# Shaping a nanobody against a PepSY domain protein

The target is a PepSY domain-containing protein from *Uabimicrobium amorphum*. Its site spans strands, helices and loops, mixing hydrophobic, polar and charged side chains.

Target sequence: MGIFKVTFKLESEYENELLNQSALIERDVDADDLDMVYQILDEGDYTEHIDDSVVIDIDSEEKPIVVNIEYVKIVDSSGTVVYEE

Starting nanobody: QVQLVESGGGSVQAGGSLRLSCAASGTIDSILQMGWFRQAPGKEREGVAALHTGDGKTYYADSVKGRFTVSLDNAKNTVYLQMNSLKPEDTALYYCAAVTLTEVDEVTVTLRVYWGQGTQVTVSA

Every structure and binding outcome here comes from computation rather than experiment. Residues are numbered sequentially along each chain, not by an antibody scheme. Substitutions are always in the nanobody, and each mutant is made from and compared with the running best.

## 1. Leu32Asp/Glu103Met/Thr108Asn

Leu32 in CDR1 rests on target Gln21 and Ala23. In CDR3, Glu103 forms a salt bridge with target Arg27, which Thr108 grazes. What does rearranging charge and polarity do?

It is expected to hurt greatly, and the starting design stays. No reliable binding pose emerges, but losing both a charge pair and a hydrophobic contact is a plausible cause.

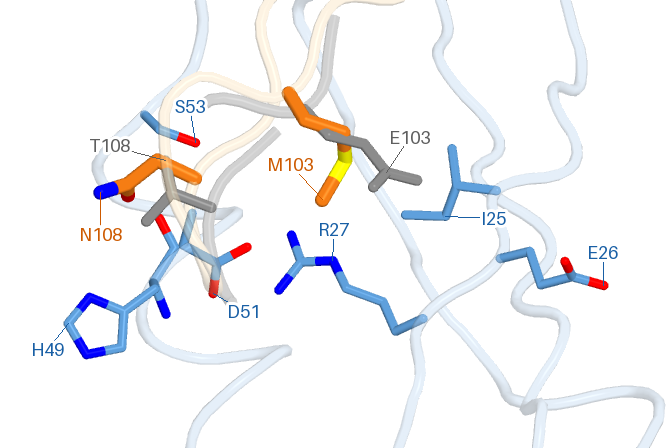
Thr108Asn and Glu103Met near target Ile25, Arg27 and Ser53, with old side chains gray, new ones orange and target residues blue. Only one of the repeated predictions is pictured each time, with dashes for its possible hydrogen bonds; a bond that most other predictions lack is treated as absent in the text.

## 2. Thr108Ile/Thr110Asp/Arg112Lys

Thr108 only brushes target Arg27, while Thr110 and Arg112 have no steady partner at this stage. How does changing this stretch of CDR3 play out?

The mutant is expected to reduce affinity and is dropped. It cannot be placed with confidence, and the sparse original contacts do not explain the loss.

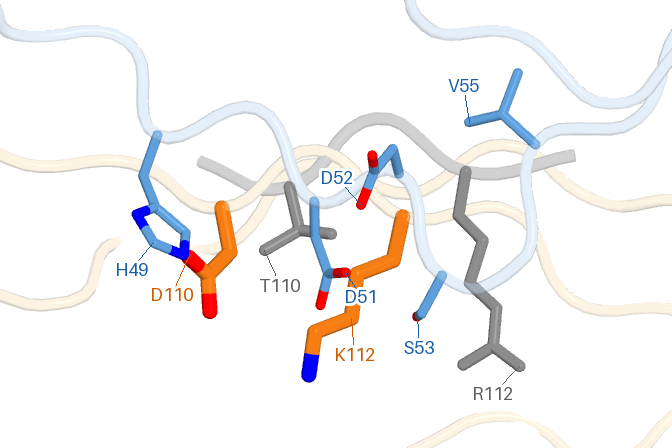
Arg112Lys and Thr110Asp near target Asp51, Asp52 and Val55.

## 3. Gln33Asn/Lys57Ser/Tyr59Phe

Gln33 in CDR1 hydrogen-bonds to the target's Leu18 backbone and touches its Leu19. In CDR2, Lys57 has no steady contact and Tyr59 grazes target Leu18. What comes of trimming all three?

This is predicted to stabilize the complex, and the mutant becomes the running best. Asn33 bonds to the backbones of target Leu18 and Asn20, and nanobody Arg45 gains a salt bridge with target Glu62. The shorter amide may fit that backbone better, though its effect is not isolated.

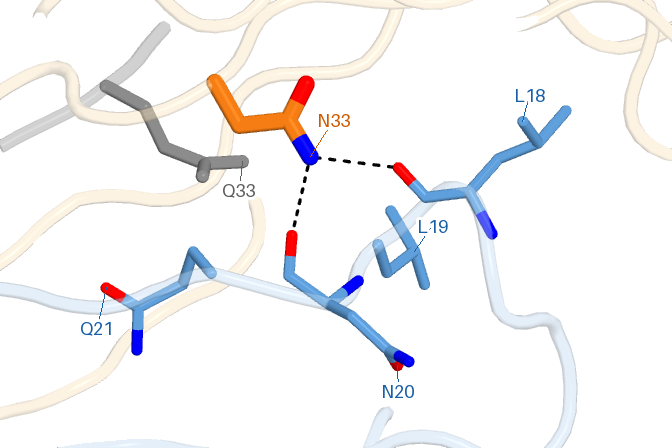
Gln33Asn beside target Leu18, Leu19 and Asn20.

## 4. Val99Ile/Leu111Ile/Val113Ile

In CDR3, Val99 touches target Leu19, and Leu111 makes backbone hydrogen bonds with target Asp57 and Asp59. Val113 contacts target Tyr14 and Glu62, its backbone bonding to target Ser60. How does isoleucine fare at all three?

A large drop in affinity is predicted, so none is kept. No dependable pose is found. Extra bulk or shifted branching may disturb a closely fitted loop, even when hydrophobic character is preserved.

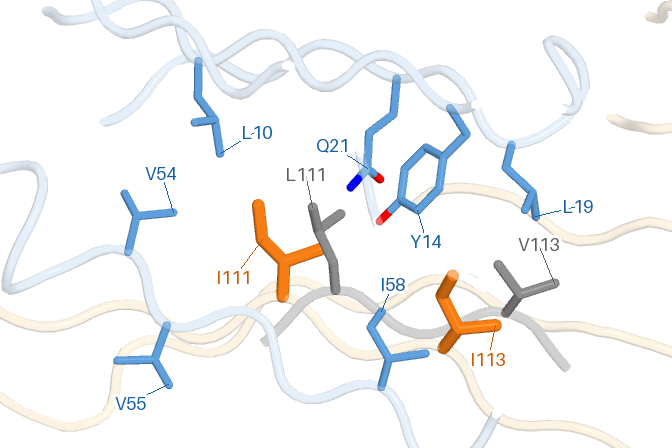
Leu111Ile and Val113Ile near target Tyr14, Leu19 and Val54.

## 5. Leu101Phe/Arg112Tyr/Val113His

Leu101 lies against target Leu10 and Ile25, Arg112 now forms a salt bridge with target Asp59, and Val113 meets target Tyr14 and Glu62. What do aromatic rings do here?

They are predicted to destabilize the complex severely and are discarded. The pose is uncertain; crowding and the loss of arginine's charge could both contribute.

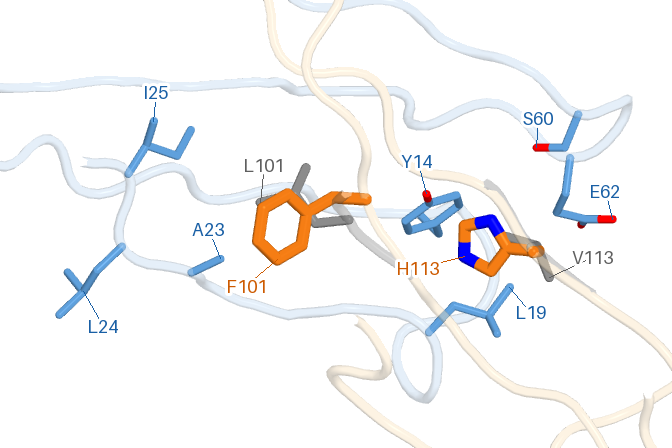
Val113His and Leu101Phe overlaid on the earlier design's pose, near target Tyr14, Ile25 and Glu62.

## 6. Leu32Val/Asn33Gln/Arg112Lys

Leu32 contacts target Gln21 and Ala23, Asn33 bonds to the target's Leu18 and Asn20 backbones, and Arg112 pairs with target Asp59. What if each becomes a close chemical relative?

The set is expected to hurt badly, leaving the running best unchanged. No trustworthy pose results. Similar chemistry may not be enough when reach and hydrogen-bond geometry change.

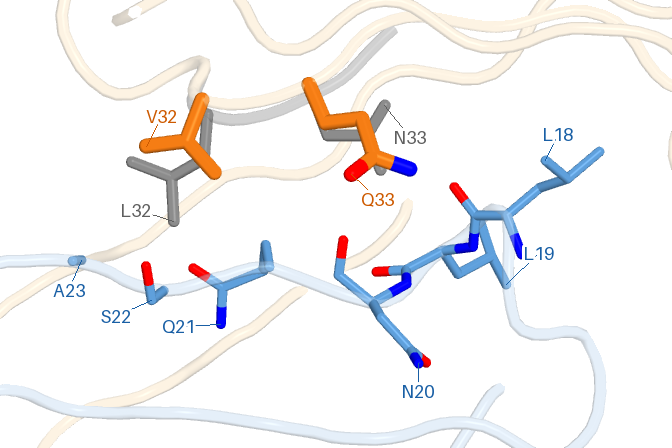
Asn33Gln and Leu32Val overlaid on the earlier design's pose, near target Leu18, Asn20 and Ala23.

## 7. Phe59Tyr

Phe59 makes only glancing contact with target Leu18. Does restoring its hydroxyl matter?

Predicted affinity is about the same, so Phe59 stays. Tyr59 rests more fully on target Leu18 without evident benefit. The gain in mutant 3 therefore probably comes from its other substitutions.

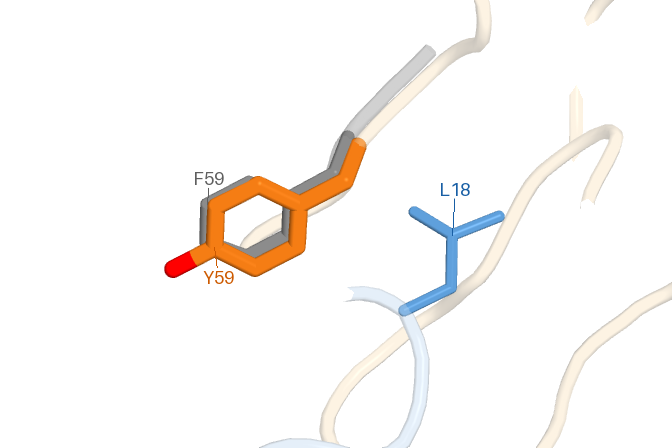
Phe59Tyr beside target Leu18.

## 8. Leu32Lys

Leu32 sits against target Gln21 and Ala23. What happens with a longer, positively charged side chain?

Lysine is expected to enhance affinity and joins the running best. It keeps both contacts, while nanobody Trp115 meets target Glu62 and nanobody Arg45 loses its bridge to that residue. Lysine's hydrocarbon stem may stand in for leucine while its charge suits this acidic target, although it forms no salt bridge.

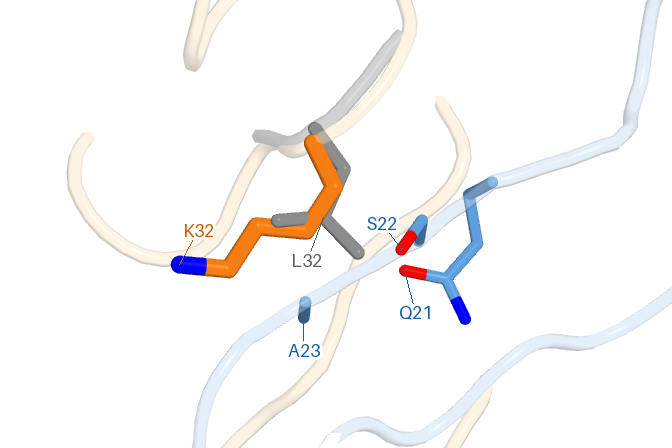
Leu32Lys beside target Gln21, Ser22 and Ala23.

## 9. Leu101Met

Leu101 covers target Leu10 and Ile25. How does a more flexible hydrophobic residue compare?

It is expected neither to help nor to hurt, and Leu101 remains. Met101 touches target Ala23 and Ile25, apparently trading one nonpolar contact for another.

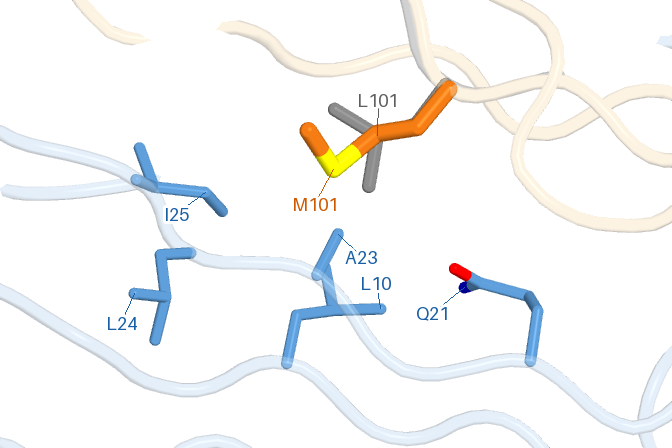
Leu101Met near target Leu10, Ala23 and Ile25.

## 10. Asn33His/Phe59Leu/Glu103His

Asn33 bonds to the target backbone at Leu18 and Asn20, Phe59 skims target Leu18, and Glu103 pairs with target Arg27. What follows from two histidines and a leucine?

Affinity is expected to fall sharply, and the mutant is set aside. Its placement is unreliable. Histidine probably reproduces neither asparagine's bonding geometry nor glutamate's attraction to arginine.

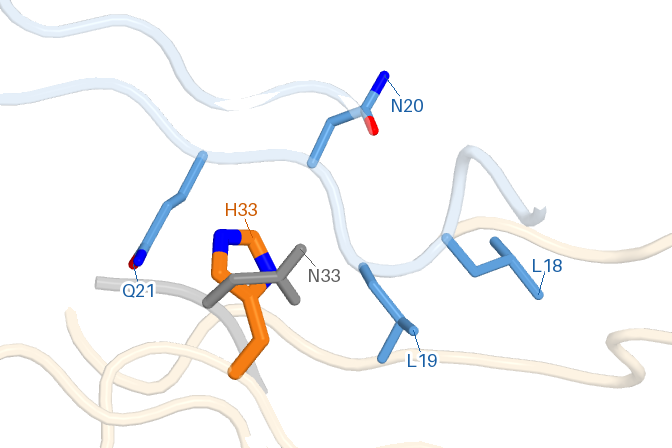
Asn33His near target Leu18, Leu19 and Asn20.

## 11. Asn33Leu/Glu103Tyr/Glu106Tyr

Asn33 engages the target backbone, while target Arg27 meets both Glu103's charge and Glu106's backbone. How do more hydrophobic residues perform?

They are predicted to destabilize the complex greatly and are not carried forward. No clear pose emerges. Leucine's side chain cannot hydrogen-bond and tyrosine cannot replace a salt bridge, either of which might explain the result.

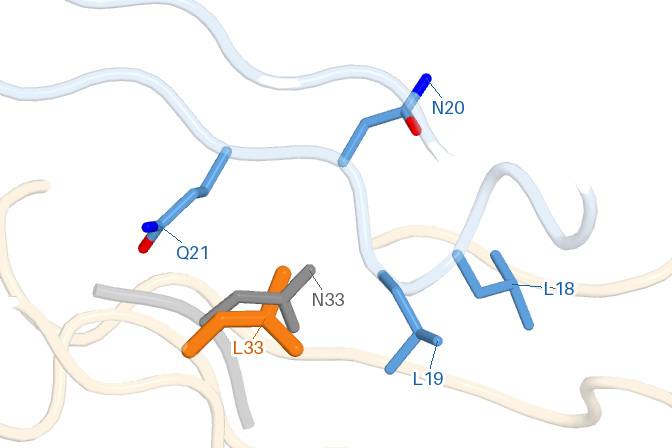
Asn33Leu near target Leu18, Asn20 and Gln21.

## 12. Val99Ile/Leu101Val/Val109Ser

Val99 touches target Tyr14, Leu19 and Gln21, and Leu101 touches target Leu10 and Ile25. Val109 nestles among target Ile25, Val54 and Ile56, with backbone bonds to target Val55 and Asp57. What does reshaping this surface do?

It is expected to reduce affinity steeply, so the running best stands. The pose is unresolved, but smaller residues at 101 and 109 may leave the hydrophobic patch poorly covered.

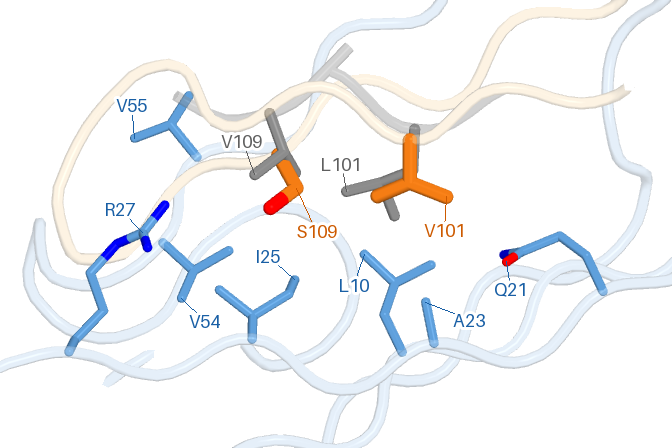
Val109Ser and Leu101Val overlaid on the earlier design's pose, near target Leu10, Ile25 and Val54.

## 13. His52Val/Val107Leu/Val109Ser

His52 in CDR2 bonds to the target's Asn20 backbone, Val107 lies along target Ser53 and Val55, and Val109 covers the hydrophobic patch. How does Ser109 fare in different company?

This combination is expected to hurt severely and is rejected. There is no convincing pose. The two mutants sharing Val109Ser cast suspicion on it, but neither isolates it, and losing His52's bond could also matter.

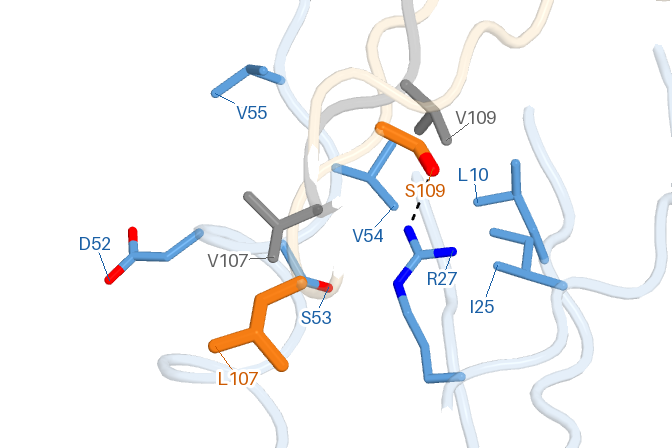
Val109Ser and Val107Leu near target Ile25, Ser53 and Val55.

## 14. Asn33Tyr

Asn33 bonds to the backbones of target Leu18 and Asn20. What does a large polar ring do on its own?

Strong destabilization is predicted, and Asn33 stays. No credible pose is found. Tyrosine is probably too bulky for this spot, which suggests position 33 may also contribute to the losses in mutants 6, 10 and 11.

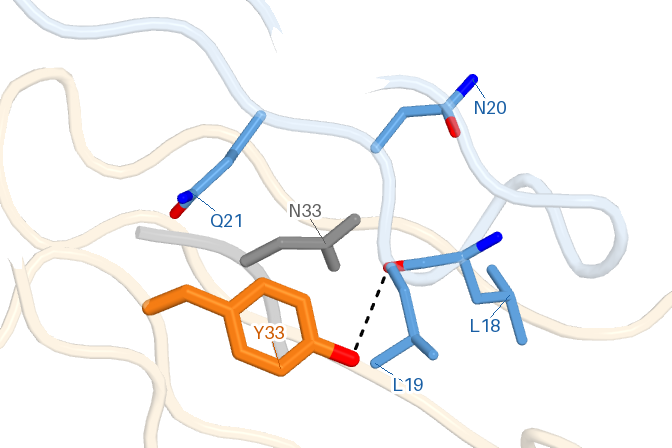
Asn33Tyr near target Leu18, Leu19 and Asn20.

## 15. Val99Thr/Glu106Asp/Val109Ile

Val99 contacts target Tyr14, Leu19 and Gln21, Glu106's backbone bonds to target Arg27, and Val109 meets target Ile25, Val54 and Ile56. What do these small changes add up to?

Together they are expected to help, giving a new running best. Thr99 gains a hydrogen bond to the target's Leu19 backbone, while Asp106 only grazes target Arg27. Ile109 reaches target Leu10 in place of Ile56, and its backbone bonds shift to target Ser53 and Val55. Nanobody Asn33 now rests on target Asn20 without bonding to it. The new hydroxyl and fuller hydrophobic packing may both contribute.

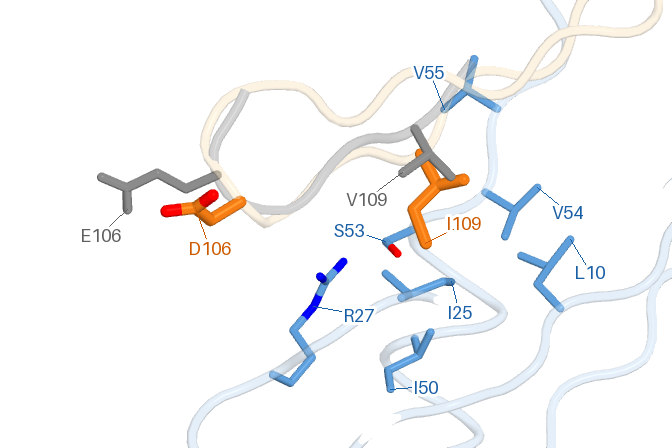
Val109Ile and Glu106Asp near target Leu10, Ile25, Arg27 and Val54.

## 16. Lys32Leu/Asp106Ser/Val107Ser

Lys32 touches target Gln21 and Ala23, Asp106 brushes target Arg27, and Val107's backbone bonds to target Ser53. What if leucine returns alongside two serines?

Affinity is expected to drop greatly, and the mutant is not kept. Leu32 lacks the contact with target Ala23, and nanobody Thr99 loses its contact with target Tyr14 and its bond to target Leu19. New bonds also appear, including one from Ser107's backbone to target Val55, so contacts alone do not explain the size of the loss. Undoing mutant 8 likely contributes.

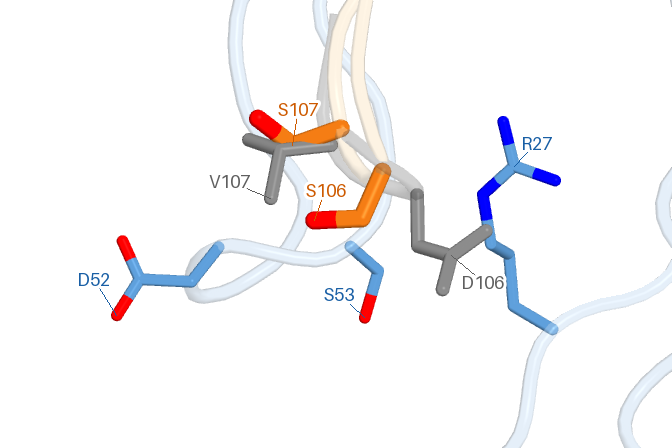
Val107Ser and Asp106Ser near target Arg27, Asp52 and Ser53.

## What this target wants from a binder

The overall best is mutant 15, predicted to bind far better than the start. It carries Leu32Lys/Gln33Asn/Lys57Ser/Tyr59Phe/Val99Thr/Glu106Asp/Val109Ile.

Final nanobody: QVQLVESGGGSVQAGGSLRLSCAASGTIDSIKNMGWFRQAPGKEREGVAALHTGDGSTFYADSVKGRFTVSLDNAKNTVYLQMNSLKPEDTALYYCAATTLTEVDDVTITLRVYWGQGTQVTVSA

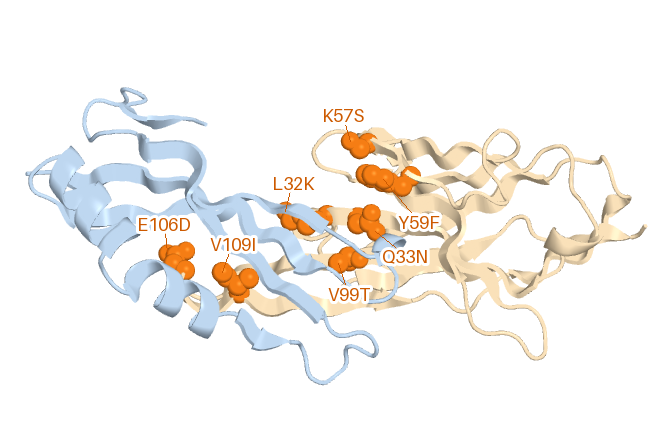
The final complex, with the target pale blue, the nanobody pale orange and side chains that differ from the start as orange spheres.

The predictions favor a CDR3 that pairs backbone to backbone with target Ser53, Val55 and Asp57. Aliphatic side chains at nanobody positions 101, 109 and 111 cover target Leu10, Ile25, Val54 and Ile56, with methionine also tolerated at 101. Complementary charges accompany them: Glu103 faces target Arg27, and Arg112 faces target Asp57 and Asp59.

Along the target backbone from Leu18 to Asn20, the models favor hydrogen bonding from nanobody Asn33, His52 and Thr99, with lysine nearby at 32. Nanobody Phe37, Val113 and Trp115 add nonpolar contact around target Tyr14, Leu18 and Leu19. Position 59 accepts phenylalanine or tyrosine.

The clearest thing to avoid is tyrosine at nanobody position 33. The predictions also disfavor serine at 109, isoleucine at 99, and replacing Glu103 or Arg112, although these warnings rest only on combined substitutions.